# Designing a minibinder against S-adenosylmethionine decarboxylase proenzyme

The target was S-adenosylmethionine decarboxylase proenzyme from the Parcubacteria group.

Target sequence: MIRSRRRFKNGKNHTNVRYAGVHLIADFWHGKIIEDEKQFETLLWQAAKKARSHPLQIALHKFSPQGITGVLLLSESHIAIHTWPEIGYTAVDIFTCGKKSFPSRALKFLRKVLQPHEVMIREIRRGEAIASIS

Starting binder: SLNFDQFLLFYKMIVESPNPEAEARRAYDAIGEVDKAAQRAYLKAVLAADKDPELAGDEPPSEEAIDDMTDQLWRHLQ

Structure prediction before any mutation:
Amino acid sequence: MIRSRRRFKNGKNHTNVRYAGVHLIADFWHGKIIEDEKQFETLLWQAAKKARSHPLQIALHKFSPQGITGVLLLSESHIAIHTWPEIGYTAVDIFTCGKKSFPSRALKFLRKVLQPHEVMIREIRRGEAIASIS
Amino acid sequence: SLNFDQFLLFYKMIVESPNPEAEARRAYDAIGEVDKAAQRAYLKAVLAADKDPELAGDEPPSEEAIDDMTDQLWRHLQ
Repeated sequence: MIRSRRRFKNGKNHTNVRYAGVHLIADFWHGKIIEDEKQFETLLWQAAKKARSHPLQIALHKFSPQGITGVLLLSESHIAIHTWPEIGYTAVDIFTCGKKSFPSRALKFLRKVLQPHEVMIREIRRGEAIASIS
Repeated sequence: SLNFDQFLLFYKMIVESPNPEAEARRAYDAIGEVDKAAQRAYLKAVLAADKDPELAGDEPPSEEAIDDMTDQLWRHLQ
């Protein structure tokens, strides 16, 4: 893929930026499906803690007859989890832009708790500069 | 002030434990009255103690981050 020589670093240092953030997209199949709203909130909060992200706002919606969408807004990011109990599916979306954020640790925690039988994971680097070739 | 059920939910959100109710009861009783300032102090202590030596630069959250998280939790638990 195209690489940029510029990087953005948080802290004292210079502008050495390879990408602005990391977006983990995971499909969990045939694992535990959380249907209790309080347990769902606990799950989101603890996942953010594992990522060293700072929760700012939480929104949940429980669908009839089943399924929950939950979004946890973080300082410069989010964690979203959507469940489709009818097909044994949970969609996980972890986007972090912080210099001290570890989204893969949140994903590892969610895998441990939800114990999916199959997992598909994609990692997308957001805001990665593309160098022009002359 | 938080009642025990509200404190227990808060505790479960920030502490991973196989026996959260007994641990939360002990903490709740030790605090006495869990107003917003007490909740903030407890959250700060928990996050400061939660260190991972494998993470480079694993620093505790800033005071502003603790304020923001406390505000969210306080509103949510009411």

All structures and binding changes here were computed by a structure prediction model that judged each variant's interface, and none was measured.

## Helix 1 and the surface around target W45

The first variant combined L9M, K12T and K51D. In the starting binder, L9 rested on target K38, K12 made a backbone hydrogen bond with target Q46, and K51 grazed target R52. This was a far poorer predicted binder and was dropped. The model could not place it reliably, leaving no contacts to explain why.

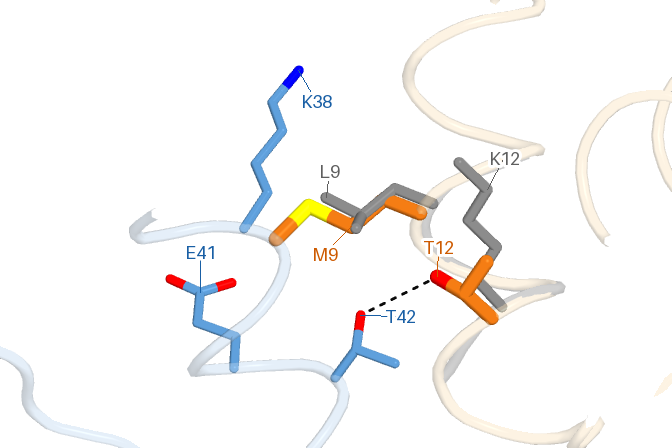
L9M and K12T beside target K38, E41 and T42, with old side chains in gray, new ones in orange and target residues in blue. These views use one predicted model apiece and draw its polar contacts as dashes; some don't hold up in repeat predictions, and the text doesn't count them.

Next came L9H, P61Y and Q72M. L9 lay against target K38 and P61 against target H54, while Q72 hydrogen-bonded to target W45 and touched L56 and Q57. The result was a better predicted binder, which became the parent. H9 kept K38 and added a hydrogen bond to target E41. Y61 lay on target R52 and hydrogen-bonded to the S53 backbone, and M72 covered target W45, P55, L56 and Q57. Flexible, nonpolar methionine plausibly suited that largely hydrophobic patch, though the credit could not be divided.

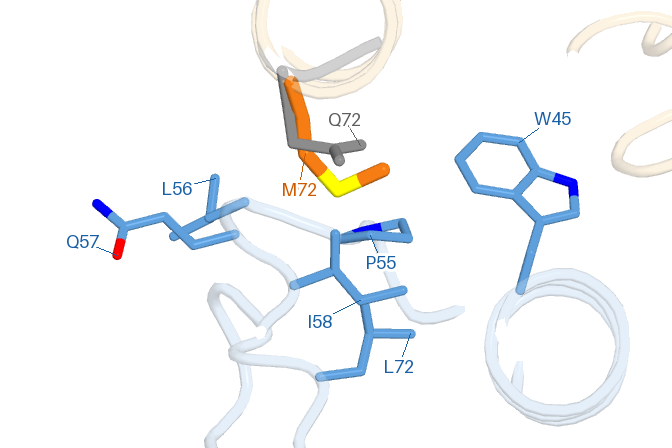
Q72M among target W45, P55, L56, Q57, I58 and L72.

## The loop and the target's basic side chains

E54L and Y61F changed a glutamate that lay on target R105 and the tyrosine at target R52 and S53. The variant was about as good a predicted binder as the parent, which stayed. L54 made a backbone hydrogen bond with R105 and touched target K108. F61 lost the S53 bond but lay across target K49 and R52, suggesting that the hydroxyl was dispensable.

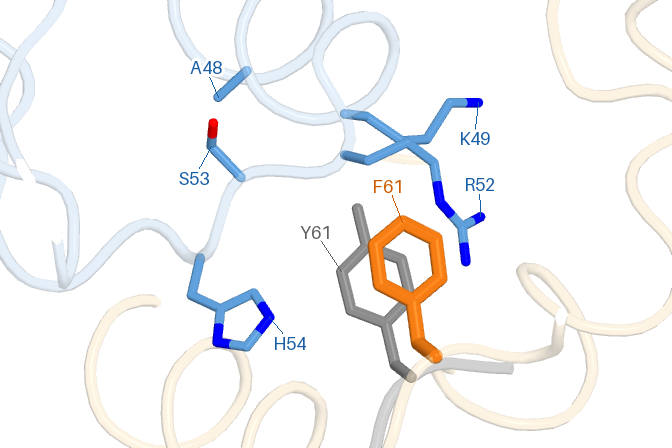
Y61F near target K49, R52, S53 and H54.

D50T was paired with E54A. Binder D50 had formed a salt bridge with target K49, and E54 had rested on target R105. The pair gave a poorer predicted binder and was discarded. T50 offered K49 only a neutral hydrogen bond, and A54 had no stable contact. Removing two negative charges facing a basic surface may have been the cost.

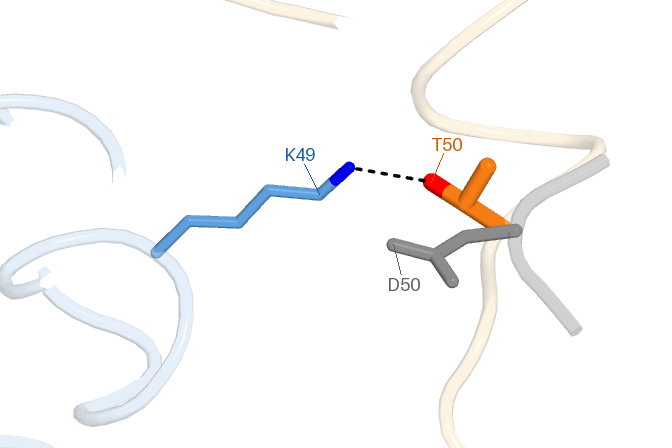
D50T opposite target K49.

E54I and M69F replaced the glutamate on target R105 and a helix 4 methionine that touched target W45 and P55. This too was a poorer predicted binder, so the parent stood. I54 reached target K50, R105 and F109, and F69 added target H54. However, binder M72 lost W45, and the salt bridge from binder E59 to target K100 disappeared. The new packing may have displaced more useful contacts.

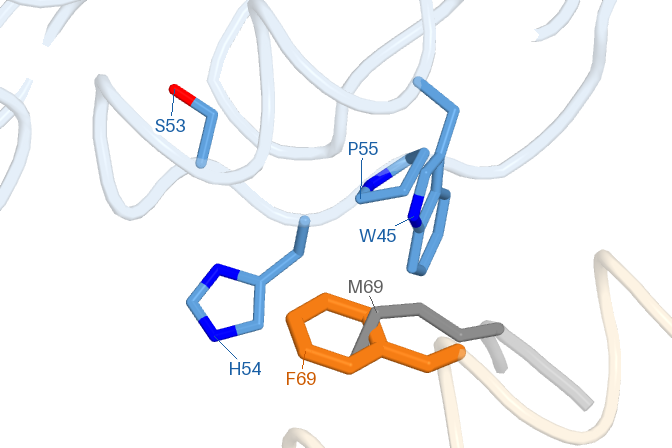
M69F with target W45, S53, H54 and P55.

Another variant carried I14F and E59D. I14 sat on target W45, while E59 had a backbone hydrogen bond with target R52 and the salt bridge to K100. It was neither a better nor a poorer predicted binder, and was not kept. F14 still covered W45 and D59 preserved both interactions, so retaining each position's chemistry apparently sufficed.

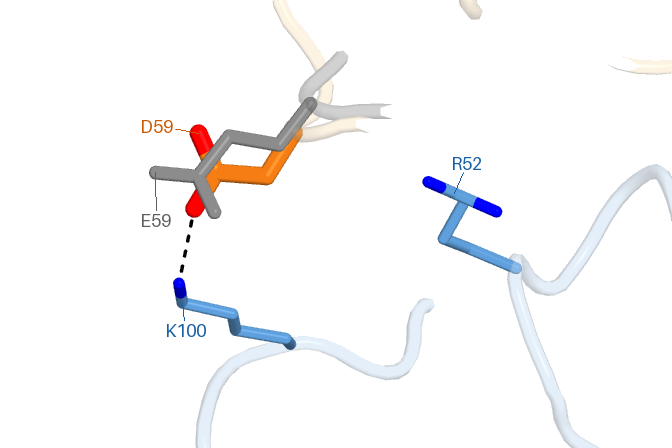
E59D near target R52 and K100.

E16R and P60M altered residues that had leaned on target Q46 and brushed target R52, respectively. A poorer predicted binder resulted, and neither was retained. R16 touched Q46 and target F109, M60 found no steady partner, and binder E59 lost its backbone bond with R52. Adding positive charge near target K50 or loosening the loop by removing proline could each have hurt.

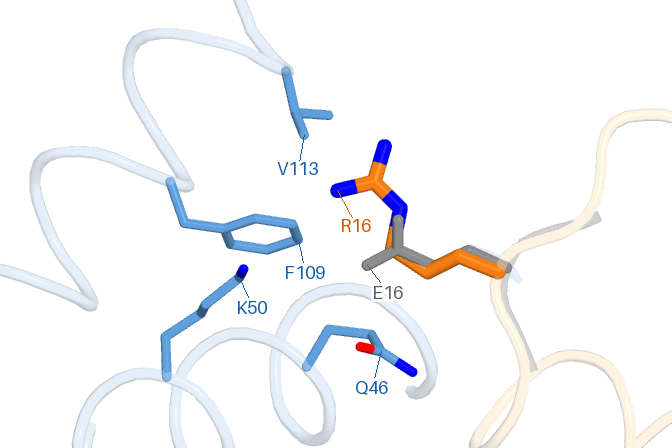
E16R among target Q46, K50, F109 and V113.

With E59W and M69Y, aromatics replaced the glutamate bound to target R52 and K100 and the methionine on target W45 and P55. The variant was a much poorer predicted binder and was set aside. Without a dependable model of the complex, crowding and lost charge pairing remained guesses.

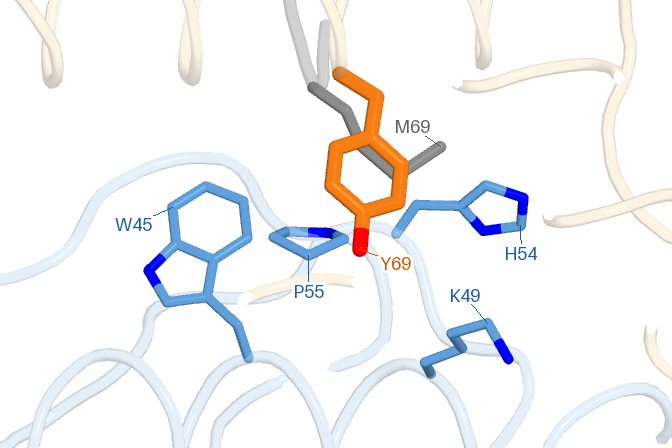
M69Y near target W45, K49, H54 and P55.

E16P and L55M followed. Binder E16 touched target Q46, whereas L55 only skimmed target K49, K50, R52 and R105. Together they made a better predicted binder and the next parent. P16 stayed on Q46, and M55 settled against K49 and R52, although that contact was faint in later models. Proline may have steadied the turn after helix 1, or methionine may have better reached the nonpolar stems of the basic side chains.

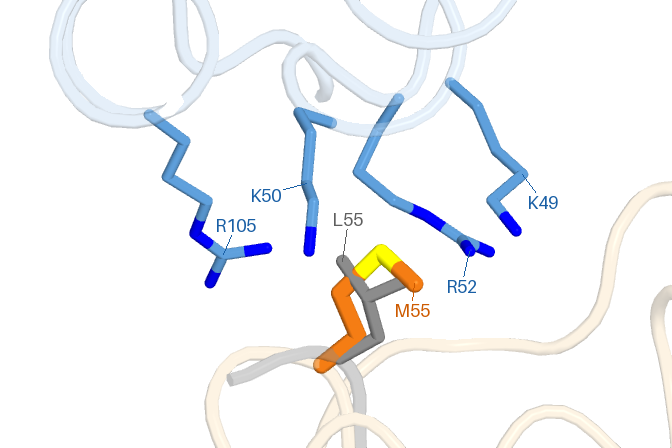
L55M among target K49, K50, R52 and R105.

E54Y came with E63D. In this parent, E54 lay on target R105 and formed a salt bridge with K108, while binder E63 had no stable target contact. The outcome was a far poorer predicted binder, which was rejected. Y54 had only a backbone hydrogen bond with R105, and D63 remained unengaged. Losing the bridge may have mattered, but leucine had been tolerated at 54 in the earlier parent, so the contacts did not fully explain the drop.

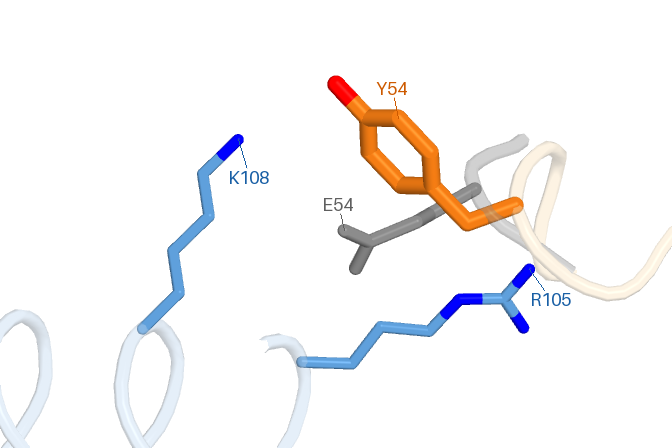
E54Y beside target R105 and K108.

E54D and R75L shortened that same bridging glutamate and removed an arginine hydrogen-bonded to the backbone of target L56. The parent survived, as this was a poorer predicted binder. D54 retained the K108 bridge but exchanged packing on R105 for a backbone hydrogen bond, and L75 lost steady contact. Leucine's side chain cannot donate a hydrogen bond, which offered one likely reason.

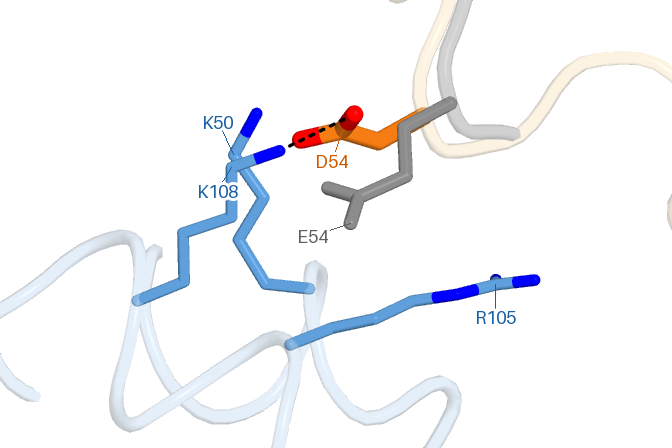
E54D with target K50, R105 and K108.

## Helix 4 and the target stretch from R52 to I58

Y61F returned, now with A65M. Y61 had rested on target R52, and the small A65 on target H54. The combination was a better predicted binder and took over as parent. F61 spanned target K49 and R52, and M65 reached both R52 and H54. The added nonpolar coverage seemed to outweigh losses that included binder E59's bridge to target K100. Y61F had been part of a neutral variant before, hinting at a role for M65 without isolating it.

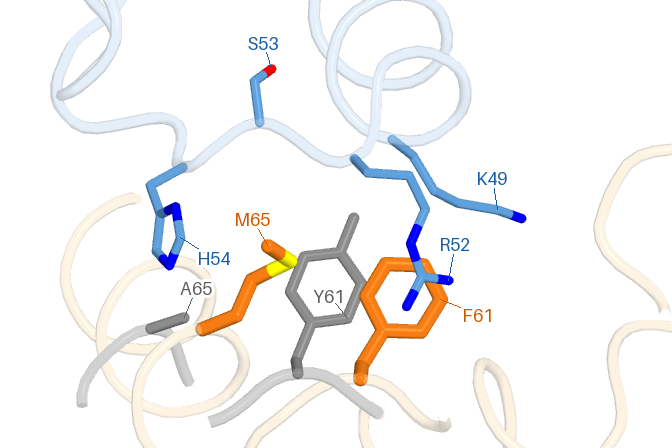
Y61F and A65M against target K49, R52, S53 and H54.

H9Y and M65K changed the histidine contacting target K38 and E41 and the methionine on target R52 and H54. They yielded a much poorer predicted binder and were dropped. Y9 reproduced the histidine's contacts. K65 kept H54 but traded packing on R52 for a hydrogen bond to its backbone, and binder F61 lost target K49. A positive charge beside R52 was the likelier culprit.

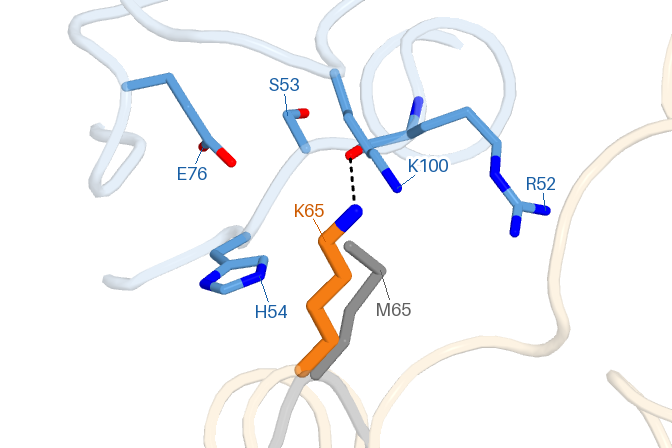
M65K near target R52, S53, H54, E76 and K100.

D50Y and M72I replaced the aspartate paired with target K49 and the methionine spanning target W45 and P55 through I58. This variant was a far poorer predicted binder and went no further. Y50 hardly reached K49, I72 touched only L56, and binder I14 and L43 both lost W45. Shorter, branched isoleucine probably could not cover the patch, though the missing salt bridge may have contributed.

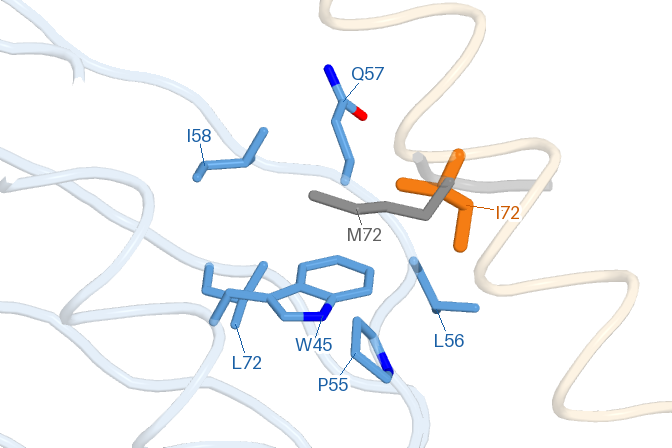
M72I facing target W45, P55, L56, Q57, I58 and L72.

F61H and M65L altered the phenylalanine on target K49 and R52 and the methionine on target R52 and H54. The two made an equally good predicted binder, near enough, and the parent remained. H61 kept R52, L65 kept H54, and binder M69 picked up K49. A ring at 61 with a sizeable nonpolar neighbor at 65 seemed adequate.

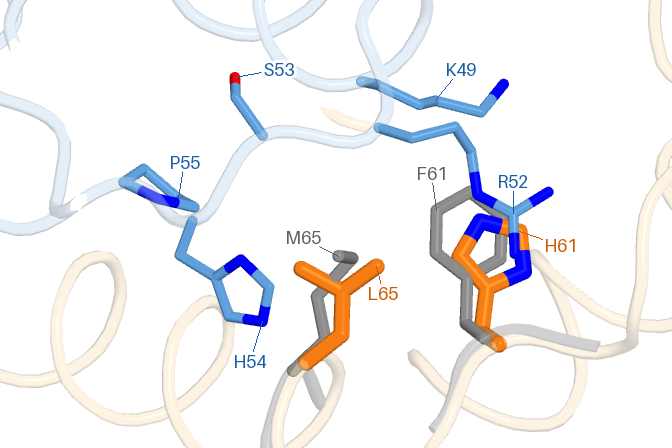
F61H and M65L beside target K49, R52, S53, H54 and P55.

I14V, D52H and M69L were tried together. I14 had touched target W45 and made a backbone hydrogen bond with Q46, binder D52 had bridged to target K50, and M69 had lain on W45 and P55. The variant, a far poorer predicted binder, was discarded. No trustworthy placement emerged, so disturbing two W45 contacts and a salt bridge at once was only a possible cause.

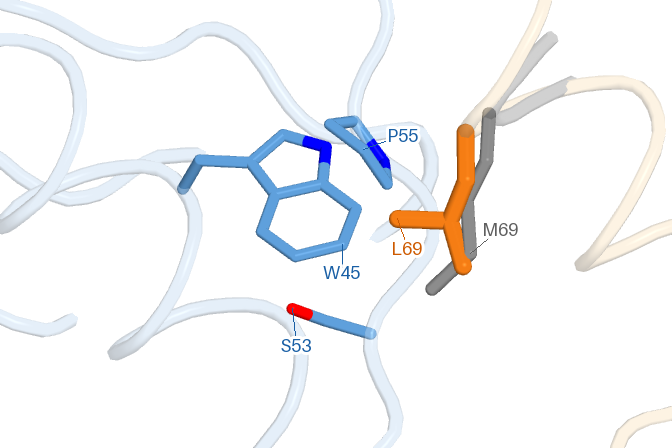
M69L near target W45, S53 and P55.

F61Y and M65A restored earlier residues at the positions covering target K49, R52 and H54. They came with H76K, at a histidine that hydrogen-bonded to target E41 and lay against E41 and I58. The parent was kept over this poorer predicted binder. K76 preserved the packing and formed a salt bridge with E41, but Y61 touched only R52 and A65 only H54. Undoing the previous gain could have explained the result without any harm from lysine.

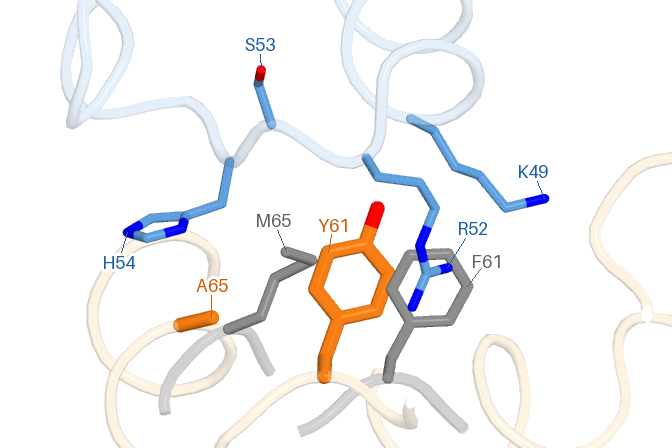
F61Y and M65A with target K49, R52, S53 and H54.

F61L and M72Q removed the ring on target K49 and R52 and the methionine across target W45 and P55 through I58. What emerged was a much poorer predicted binder, and it was rejected. L61 held only R52, and Q72 only P55 and L56. Like isoleucine, glutamine left W45 and I58 uncovered, supporting a need for both reach and nonpolar character at 72.

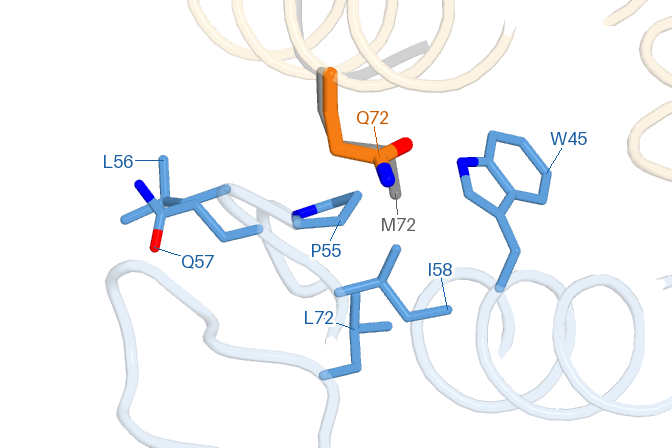
M72Q facing target W45, P55, L56, Q57, I58 and L72.

M55V was combined with F61Y and M65A. Binder M55 lightly touched target K49, K50, R52 and R105, F61 covered K49 and R52, and M65 covered R52 and H54. This was a far poorer predicted binder and was not adopted. V55 lay on target F102 and R105, Y61 shifted to target S53, and A65 kept only H54. Binder D52, E54 and D58 also lost contacts. Since the same reversions had cost less alongside H76K, valine may have disturbed the loop.

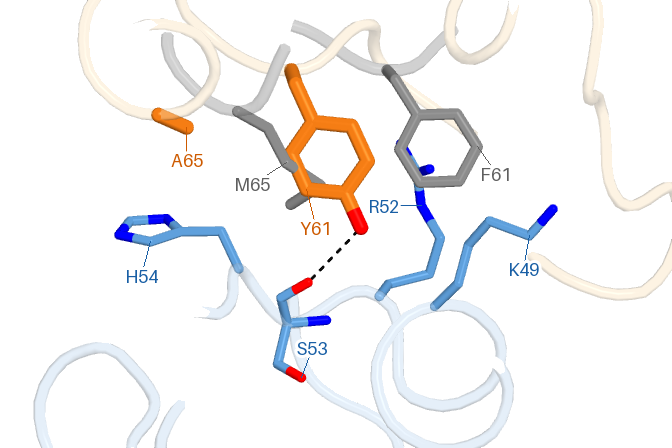
F61Y and M65A beside target K49, R52, S53 and H54.

## The whole interface

The best design carried L9H, E16P, L55M, P61F, A65M and Q72M. It was a far better predicted binder than the start, with a confidently modelled interface.

Final binder: SLNFDQFLHFYKMIVPSPNPEAEARRAYDAIGEVDKAAQRAYLKAVLAADKDPEMAGDEPFSEEMIDDMTDMLWRHLQ

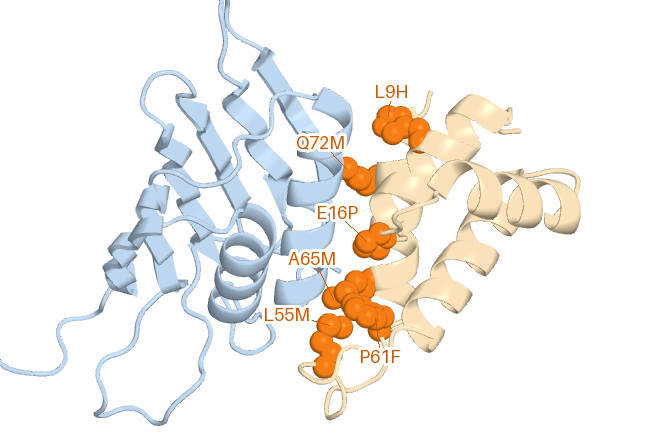
The final complex, with the target in pale blue, the binder in pale orange and side chains that differ from the start as orange spheres.

The predictions favored nonpolar cover for target W45, supplied by binder M13, I14, L43, M69, M72 and L73, with M72 extending across target P55 to I58. Along target K49, R52 and H54, they favored a ring at binder position 61 and methionine or leucine at 65. Acidic binder residues 50, 52, 54 and 58 paired with target K49, K50, K108 and R52/R105, respectively. At the edges, binder H9 and H76 hydrogen-bonded to target E41, and R75 to the target L56 backbone.

The predictions disfavored every variant that replaced M69, M72 or D50, put a positive charge at 16 or 65, or shortened M55 to valine. Because substitutions always came in groups, these patterns were firmer guides than any verdict on a single residue.